Designing a minibinder against a NADAR family protein

The target was a NADAR family protein from Flavobacteriaceae, or possibly one domain of it: MKYSNEKIIERLEAGENLKFLLFWGHQKSEQISKSCLSQWYESKFEVNGIKYHTAEHYMMAEKALLFEDKQIYEQIINSAKPGKVKELGRKVRNFNQRIWEENRFEIVVRGNFHKFNQNKELSRFLKNTNDRVLVEASPVDSIWGIGLAQNDENAKIPYFWNGLNLLGYALMETRDRLNNTKH

The starting design was a minibinder of 67 residues: QRPATQADRRAMFAFLQRAFPRLSQDELYRLVRRFSDEGLSDDDVRAFRGEGDDEDVRRRVAALIAQ

Computed backbone of the complex, before any changes:
């Protein structure tokens, strides 16, 4: 992977001055804010004729397709809310943990690429994060987030993170891809 | 002496932060790097983890800070 906790730590150890953007929560406001980085942020986009309400919908739909669960897939794409979609994703049949772990990162990158590429104001927000390290400061998610709240004194000390921050890194990959498609 | 693992460097960072609370994060990272490059003994690792005497490590760190 291009980004990881280990690679971020190595850059800090080499003396680089890294800037962090901590985000968690999906509430909309009048102005676009870092809440738009959430998998649960309402931001409609379309891929191959299928409309998705959130990046969470895309991730869970692709999970269902990966394991050939057409019944759960249909329930996901017909659901309105990301909470229900997350529950359905837990029920995907024929689930294989290793296969999911090998595919989940790229799935989330693709979903976020479509989300941000198809919504100009969101694309602008993400590009304007420049080279900041994007950090999902979720106190409860140790896979996609760091397992620490934004106000935790350790939230900017990667040595002490309790999670992989895969969403942060997926958004940084998405940012890189968006910058490469300006042509 | 042995190459520092990431777990060793994490323990060292935590130790230095507690033992030398006036150091900035940048200074802490520099010390972790220098100490790791010099190599770690088993006694060093135990001291960083709070599992042994730390007077020698504190002296060596103080000397590095003075440079």
């Amino acid at each position: 992977m291009k980004y990881s906790n280990e690679k971020i730590i190595e850059r800090l150890e080499a003396g680089e001055n890294l800037k962090f953007l901590l985000f968690w929560g999906h509430q909309k406001s009048e102005q676009i804010s870092k809440s738009c980085l959430s998998q649960w942020y309402e931001s409609k986009f379309e891929v191959n004729g299928i409309k998705y309400h959130t990046a969470e919908h895309y991730m869970m739909a692709e999970k269902a397709l990966l394991f050939e669960d057409k019944q759960i897939y249909e329930q996901i794409i017909n659901s309105a809310k990301p909470g229900k979609v997350k529950e359905l994703g837990r029920k995907v049949r024929n689930f294989n943990q290793r296969i999911w772990e090998e595919n989940r990162f790229e799935i989330v990158v693709r979903g976020n690429f479509h989300k941000f590429n198809q919504n100009k104001e969101l694309s602008r927000f993400l590009k304007n994060t420049n080279d900041r390290v994007l950090v999902e400061a979720s106190p409860v998610d140790s896979i996609w987030g760091i397992g620490l709240a934004q106000n935790d004194e350790n939230a900017k000390i990667p040595y002490f993170w309790n999670g992989l921050n895969l969403l942060g890194y997926a958004l940084m990959e998405t940012r890189d891809r968006l910058n490469n498609t300006k042509h | 002496q042995r190459p520092a693992t990431q777990a060793d460097r994490r323990a060292m960072f935590a130790f230095l932060q507690r033992a030398f609370p006036r150091l900035s994060q940048d200074e802490l990272y520099r010390l972790v790097r220098r100490f790791s490059d010099e190599g770690l003994s088993d006694d060093d690792v135990r001291a960083f983890r709070g599992e042994g005497d730390d007077e020698d490590v504190r002296r060596r760190v103080a000397a590095l800070i003075a440079q």

The site on the target joined a helical stretch bearing Ile9, Glu10, Leu12, Glu13 and Ala14, a loop from Gly15 to Asn17, and a second segment where Lys156 and Ile157 led into a helix with Pro158, Tyr159 and Phe160. The binder met it with its first two helices. All structures and effects on binding here came from prediction, so they are informed guesses rather than measurements. Each mutant was built on, and compared with, the best design so far, called the reference.

The first mutant, arginine 9 to lysine with arginine 10 to histidine, was worth a look because it impaired predicted binding. In the binder's first helix, Arg9 had formed a salt bridge with target Glu13 and lain against Tyr159. Binder Arg10 had rested on target Tyr159 and Phe160 and hydrogen-bonded to the Tyr159 backbone. The mutant could not be placed reliably. Both replacements shortened the reach of the side chain, but their effects could not be separated.

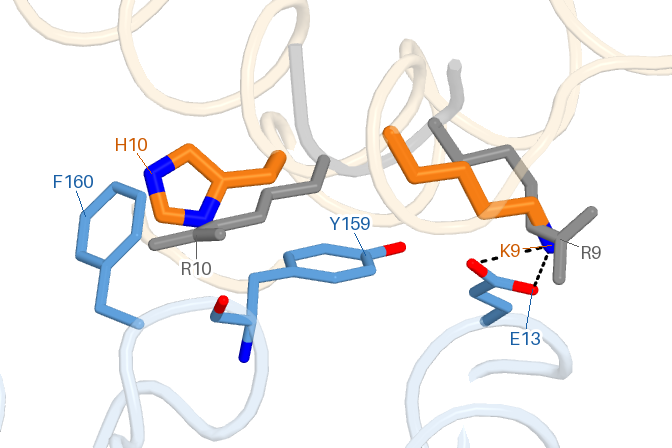
Arginine 9 to lysine and arginine 10 to histidine by target Glu13, Tyr159 and Phe160, with old side chains gray, new ones orange and target residues blue. Throughout, dashed lines are the polar contacts of just the one model drawn; the text goes by what most predictions agree on, which may be fewer bonds.

With alanine 14 to phenylalanine and arginine 33 to phenylalanine, the modelled interface was likely far worse than that of the reference. Binder Ala14 had sat against target Phe160, while binder Arg33, in the second helix, had hydrogen-bonded to the backbone of target Glu13 and Ala14. No trustworthy complex emerged. A ring might have crowded the first position, and it could not donate hydrogen bonds at the second.

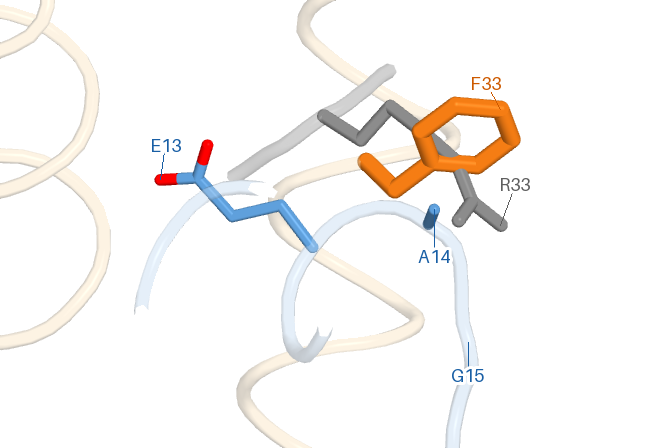
Arginine 33 to phenylalanine beside target Glu13, Ala14 and Gly15.

For the arginine 10 to leucine mutant, predicted affinity fell sharply. The binder lost its defined placement, so no new contacts could be read. Leucine might seem a natural partner for target Tyr159 and Phe160, but it is short and branched. The position probably needed a longer chain that could lie along the rings and end in a polar group.

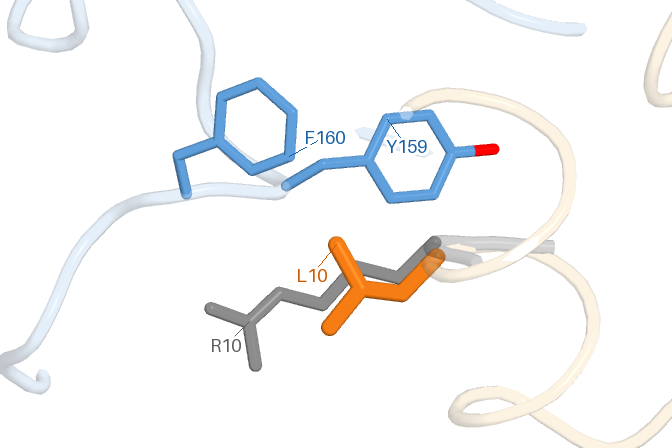
Arginine 10 to leucine beside target Tyr159 and Phe160.

The way I saw it, glutamine 6 to asparagine, arginine 9 to phenylalanine and glutamine 25 to tryptophan were together a large loss for predicted binding. Binder Gln6 had only grazed target Glu6 and Ile9, and binder Gln25 had leaned on target Ile157. The mutant's position on the target was uncertain. Removing the charge that paired with target Glu13 was a plausible cause, although the bulky tryptophan could also have contributed.

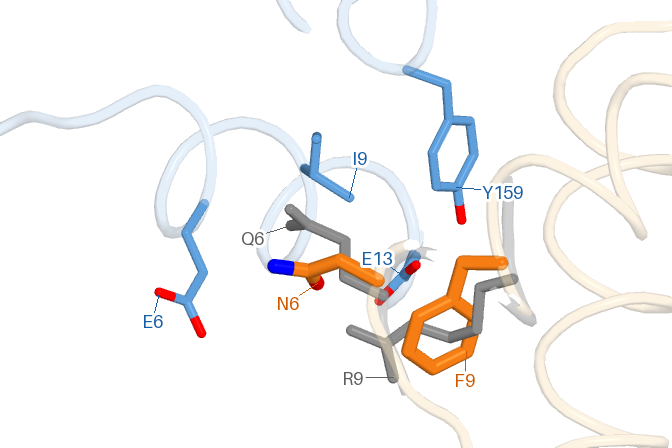
Arginine 9 to phenylalanine and glutamine 6 to asparagine, laid onto the earlier design's pose, with target Glu6, Ile9, Glu13 and Tyr159.

Arginine 10 to histidine, now alone, deserved attention because it severely impaired predicted binding. Again there was no dependable arrangement to inspect. Histidine is compact and mostly neutral, so it presumably could not replace a long cationic chain across target Tyr159 and Phe160. This edit could have accounted for the first mutant's loss, though why that double mutant suffered less was unclear.

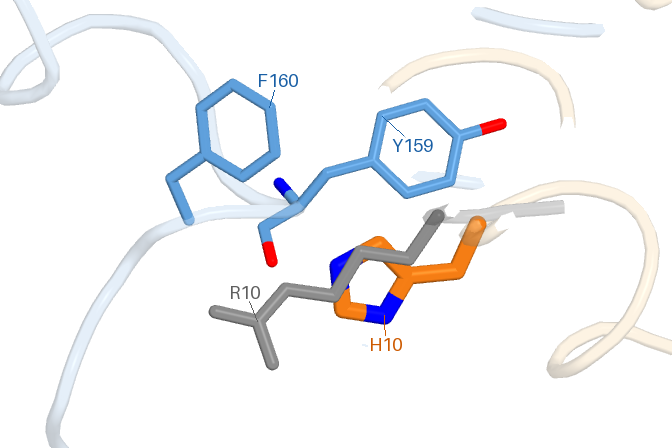
Arginine 10 to histidine next to target Tyr159 and Phe160.

After glutamine 6 to serine and arginine 33 to glycine, the computed interface was likely worse than the reference's. Binder Ser6 made no lasting contact, and Gly33 only brushed target Glu13 where arginine had made backbone hydrogen bonds. Binder Arg10 also lost its bond to the target Tyr159 backbone. Smaller residues seemed to loosen the edges of the interface, and glycine may have weakened the second helix as well.

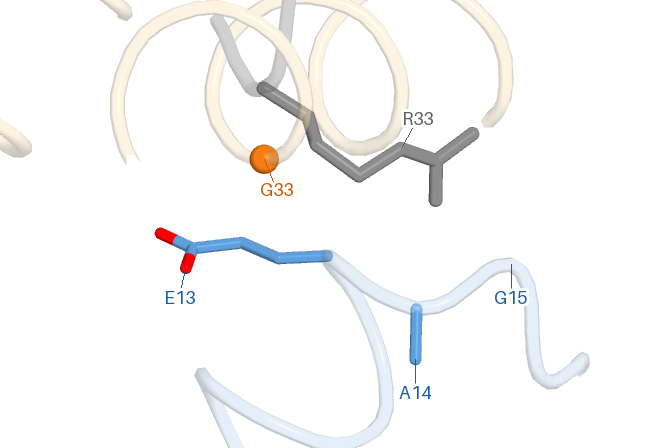
Arginine 33 to glycine near target Glu13, Ala14 and Gly15.

For the mutant with glutamine 6 to leucine and aspartate 26 to glutamine, predicted affinity rose. Binder Leu6 settled against target Ile9 and Tyr159, where glutamine had made only glancing contact with Glu6 and Ile9. Binder Gln26 just reached target Gly15, whereas aspartate had held no steady contact. Extra hydrophobic burial was the likelier explanation, but neither edit was tested alone. Both were carried into the new reference.

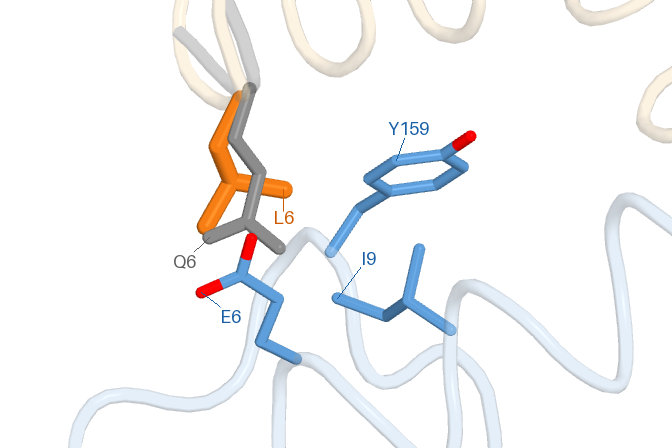
Glutamine 6 to leucine with target Glu6, Ile9 and Tyr159.

As I read it, phenylalanine 13 to glutamine with alanine 14 to proline was a heavy loss for predicted binding. Binder Phe13 had nestled among target Ile157, Tyr159 and Phe160, with binder Ala14 alongside on Phe160. The mutant had no convincing position on the target. Glutamine put a polar group at a hydrophobic patch, and proline tends to break helices, so either might have sufficed.

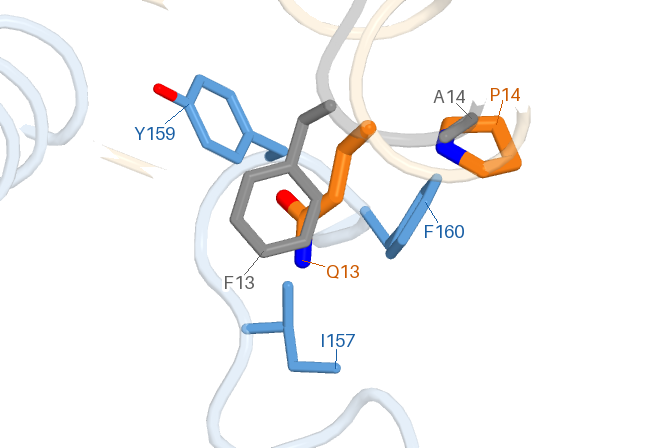
Phenylalanine 13 to glutamine and alanine 14 to proline by target Ile157, Tyr159 and Phe160.

Glutamine 25 to aspartate was worth a look because it left predicted binding about where it was. In the binder's second helix, glutamine had rested on target Ile157, and the shorter aspartate hardly reached it. That contact apparently contributed little. The edit was not kept.

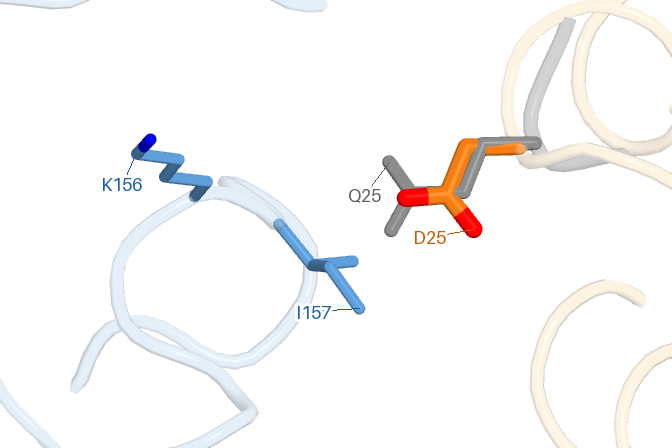
Glutamine 25 to aspartate near target Lys156 and Ile157.

With tyrosine 29 to phenylalanine, the modelled interface was likely better than that of the reference. Binder Tyr29 had lain against target Leu12, Glu13 and Tyr159. Phenylalanine kept Leu12 and Tyr159 but exchanged Glu13 for Ile157, suggesting that without its hydroxyl the ring fitted better among nonpolar neighbours. Binder Arg9 gained a salt bridge with target Glu6 and binder Arg30 met target Gly15, while binder Leu6 left target Ile9. This mutant became the reference.

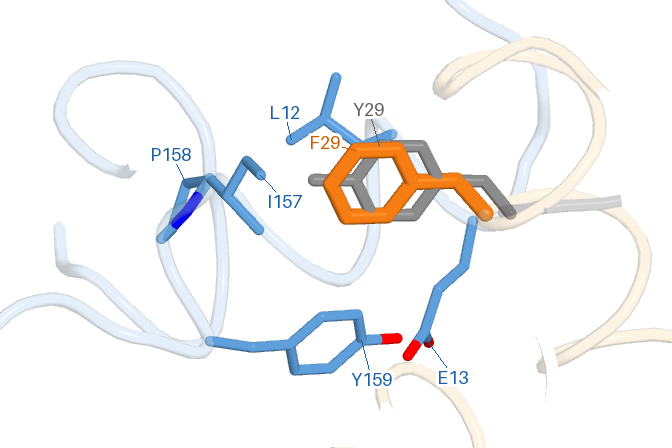
Tyrosine 29 to phenylalanine among target Leu12, Glu13, Ile157, Pro158 and Tyr159.

For the arginine 9 to tyrosine mutant, predicted affinity dropped steeply. Binder Arg9 had been pairing with target Glu6 and Glu13 while lying against Tyr159, and with tyrosine the complex could no longer be modelled with confidence. This single edit showed that the position mattered in its own right. A neutral ring probably could not stand in for a flexible positive group beside those carboxylates.

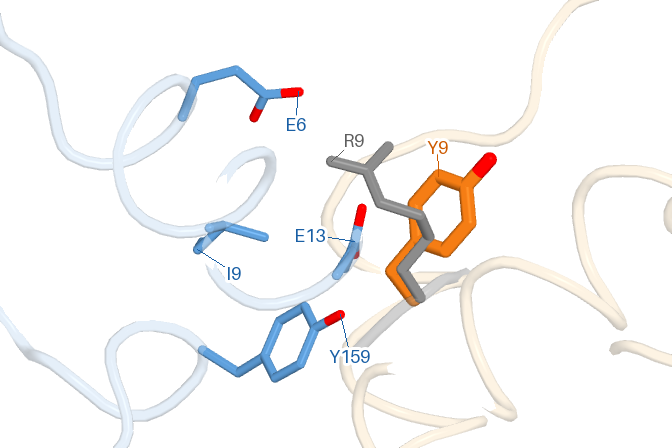
Arginine 9 to tyrosine, laid onto the earlier design's pose, with target Glu6, Ile9, Glu13 and Tyr159.

To my eye, arginine 10 to lysine with arginine 30 to valine was a gain for predicted binding. Binder Lys10 still lay on target Tyr159 and Phe160, without the backbone hydrogen bond. Binder Val30 lightly touched target Leu12, Glu13 and Gly15, where arginine had pressed on Gly15, and binder Gln26 gained a hydrogen bond to the Gly15 backbone. Neither edit could take sole credit, and both entered the reference. Set beside leucine and histidine, lysine suggested that length and charge mattered more at position 10 than the hydrogen bond.

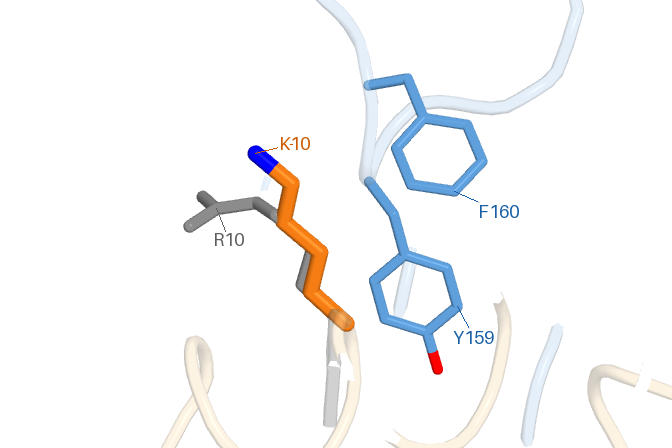
Arginine 10 to lysine against target Tyr159 and Phe160.

Arginine 9 to valine with glutamine 17 to tryptophan merited a look because it greatly impaired predicted binding. Binder Val9 still touched target Tyr159 but had no salt bridge to Glu13, and binder Leu6 lost Tyr159. Binder Trp17 lay against target Ile157 and Phe160, which glutamine had only skimmed. The added hydrophobic contact apparently did not repay the lost charge pair, though tryptophan might have done harm of its own.

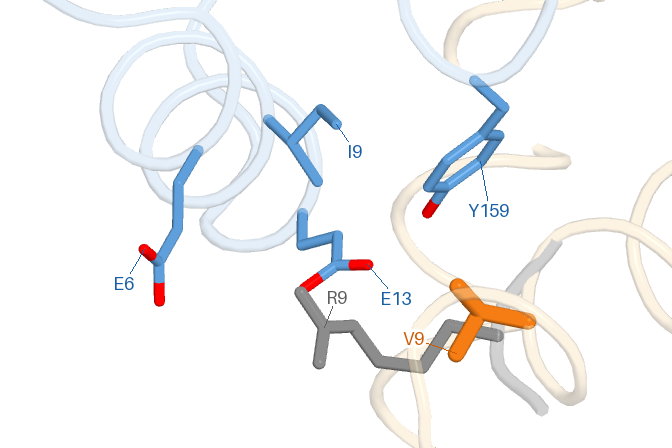
Arginine 9 to valine with target Glu6, Ile9, Glu13 and Tyr159.

With leucine 40 to valine, aspartate 56 to glycine and alanine 62 to arginine, the computed interface was likely better than the reference's. Binder position 40 lay in a loop and the other two in the fourth helix. None held steady contact with the target before or after, so the contacts did not explain the result. All three were carried forward.

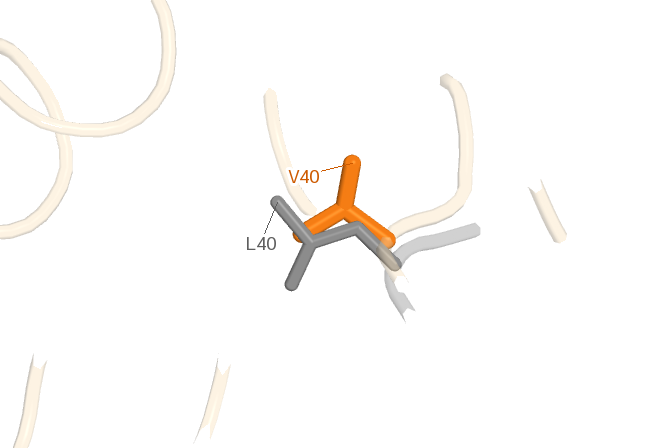
Leucine 40 to valine, with no target residue close enough to be drawn.

For the mutant with leucine 6 to lysine, phenylalanine 29 to tyrosine and arginine 33 to leucine, predicted affinity fell a long way. Binder Lys6 exchanged contact with target Tyr159 for a salt bridge with Glu6, and binder Tyr29 shifted from target Ile157 back to Glu13. Binder Leu33 rested on target Glu13, as arginine had by this stage, while binder Arg9 stopped packing there. The restored hydroxyl probably cost something, given the earlier single edit, and the new salt bridge did not rescue the combination.

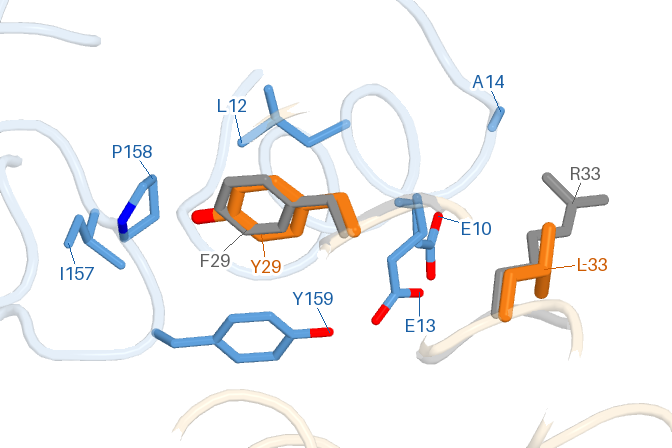
Phenylalanine 29 to tyrosine and arginine 33 to leucine with target Glu10, Leu12, Glu13, Ala14, Ile157, Pro158 and Tyr159.

The way I saw it, arginine 9 to alanine with phenylalanine 13 to leucine was a major loss for predicted binding. No reliable placement remained. Alanine could not form a salt bridge with target Glu13, and leucine offered less surface than a ring to target Ile157, Tyr159 and Phe160. Since position 9 was already sensitive, this said little about leucine alone.

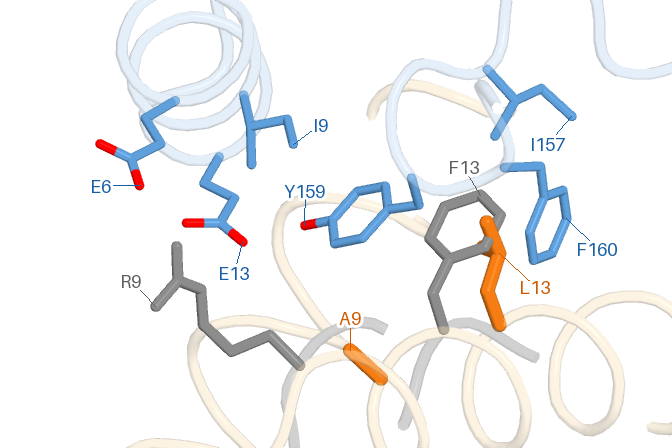
Phenylalanine 13 to leucine and arginine 9 to alanine with target Glu6, Ile9, Glu13, Ile157, Tyr159 and Phe160.

Phenylalanine 29 to lysine was instructive because it badly impaired predicted binding. Binder Lys29 kept target Leu12 and Tyr159 but lost Ile157. The first helix shifted too: binder Leu6 moved from target Tyr159 to Glu6, binder Arg9 left Tyr159, and binder Lys10 gave up target Phe160 while gaining hydrogen bonds to the backbone of Tyr159 and Trp161. As with tyrosine, a polar tip seemed less suited to this spot than a plain ring.

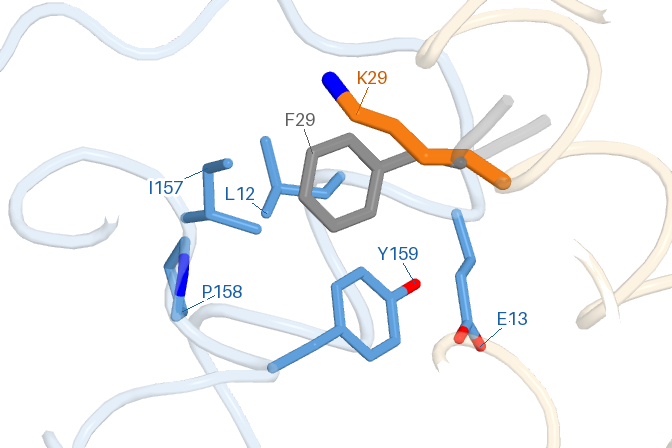
Phenylalanine 29 to lysine among target Leu12, Glu13, Ile157, Pro158 and Tyr159.

With arginine 9 to phenylalanine and lysine 10 to arginine, the modelled interface was likely far worse than that of the reference. Binder Phe9 kept target Tyr159 but lost Glu13. Binder Arg10 stayed on target Tyr159 and Phe160 and hydrogen-bonded to the backbone of Tyr159 and Trp161. Elsewhere, binder Phe29 reached target Pro158, binder Val32 reached target Tyr159 and binder Arg33 paired with target Glu13, while binder Ala14 left target Phe160. Arginine had served at position 10 before, so the loss of Arg9 was the likelier cause, despite the new contacts.

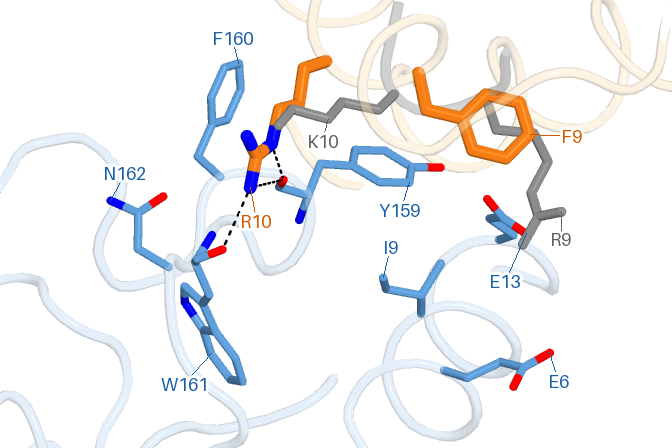
Lysine 10 to arginine and arginine 9 to phenylalanine with target Glu6, Ile9, Glu13, Tyr159, Phe160, Trp161 and Asn162.

The best design overall was therefore the reference that carried Leu6, Lys10, Gln26, Phe29, Val30, Val40, Gly56 and Arg62. Its interface was modelled with confidence, and it was predicted to bind far better than the starting design.

Its sequence was: QRPATLADRKAMFAFLQRAFPRLSQQELFVLVRRFSDEGVSDDDVRAFRGEGDDEGVRRRVRALIAQ

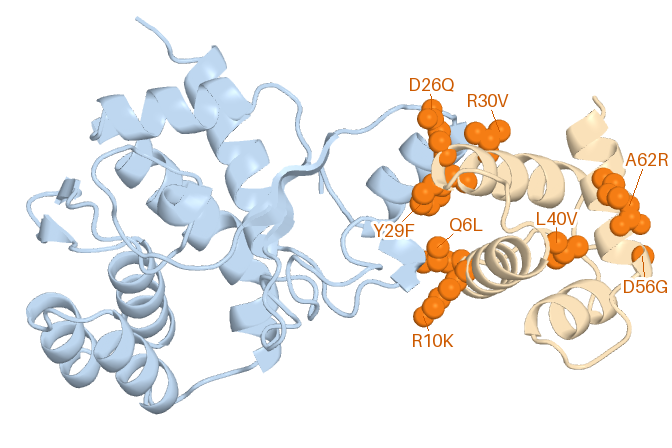
The final complex, with the target pale blue, the binder pale orange and side chains that differ from the start as orange spheres.

The predictions favored a binder that gathered its side chains around target Tyr159, covered nearby Leu12, Ile157 and Phe160, and offered a positive charge to Glu13. On the binder, that meant arginine at position 9, a long cationic lysine or arginine at 10, and phenylalanine at 29. Leu6, Phe13, Ala14 and Arg33 completed the favored surface, although they were only ever changed alongside other residues, while position 25 tolerated a shorter, acidic side chain. The predictions disfavored replacing Arg9, putting leucine or histidine at 10, and placing a polar or charged tip at 29. New hydrogen bonds or salt bridges elsewhere did not make up for disturbing these central positions.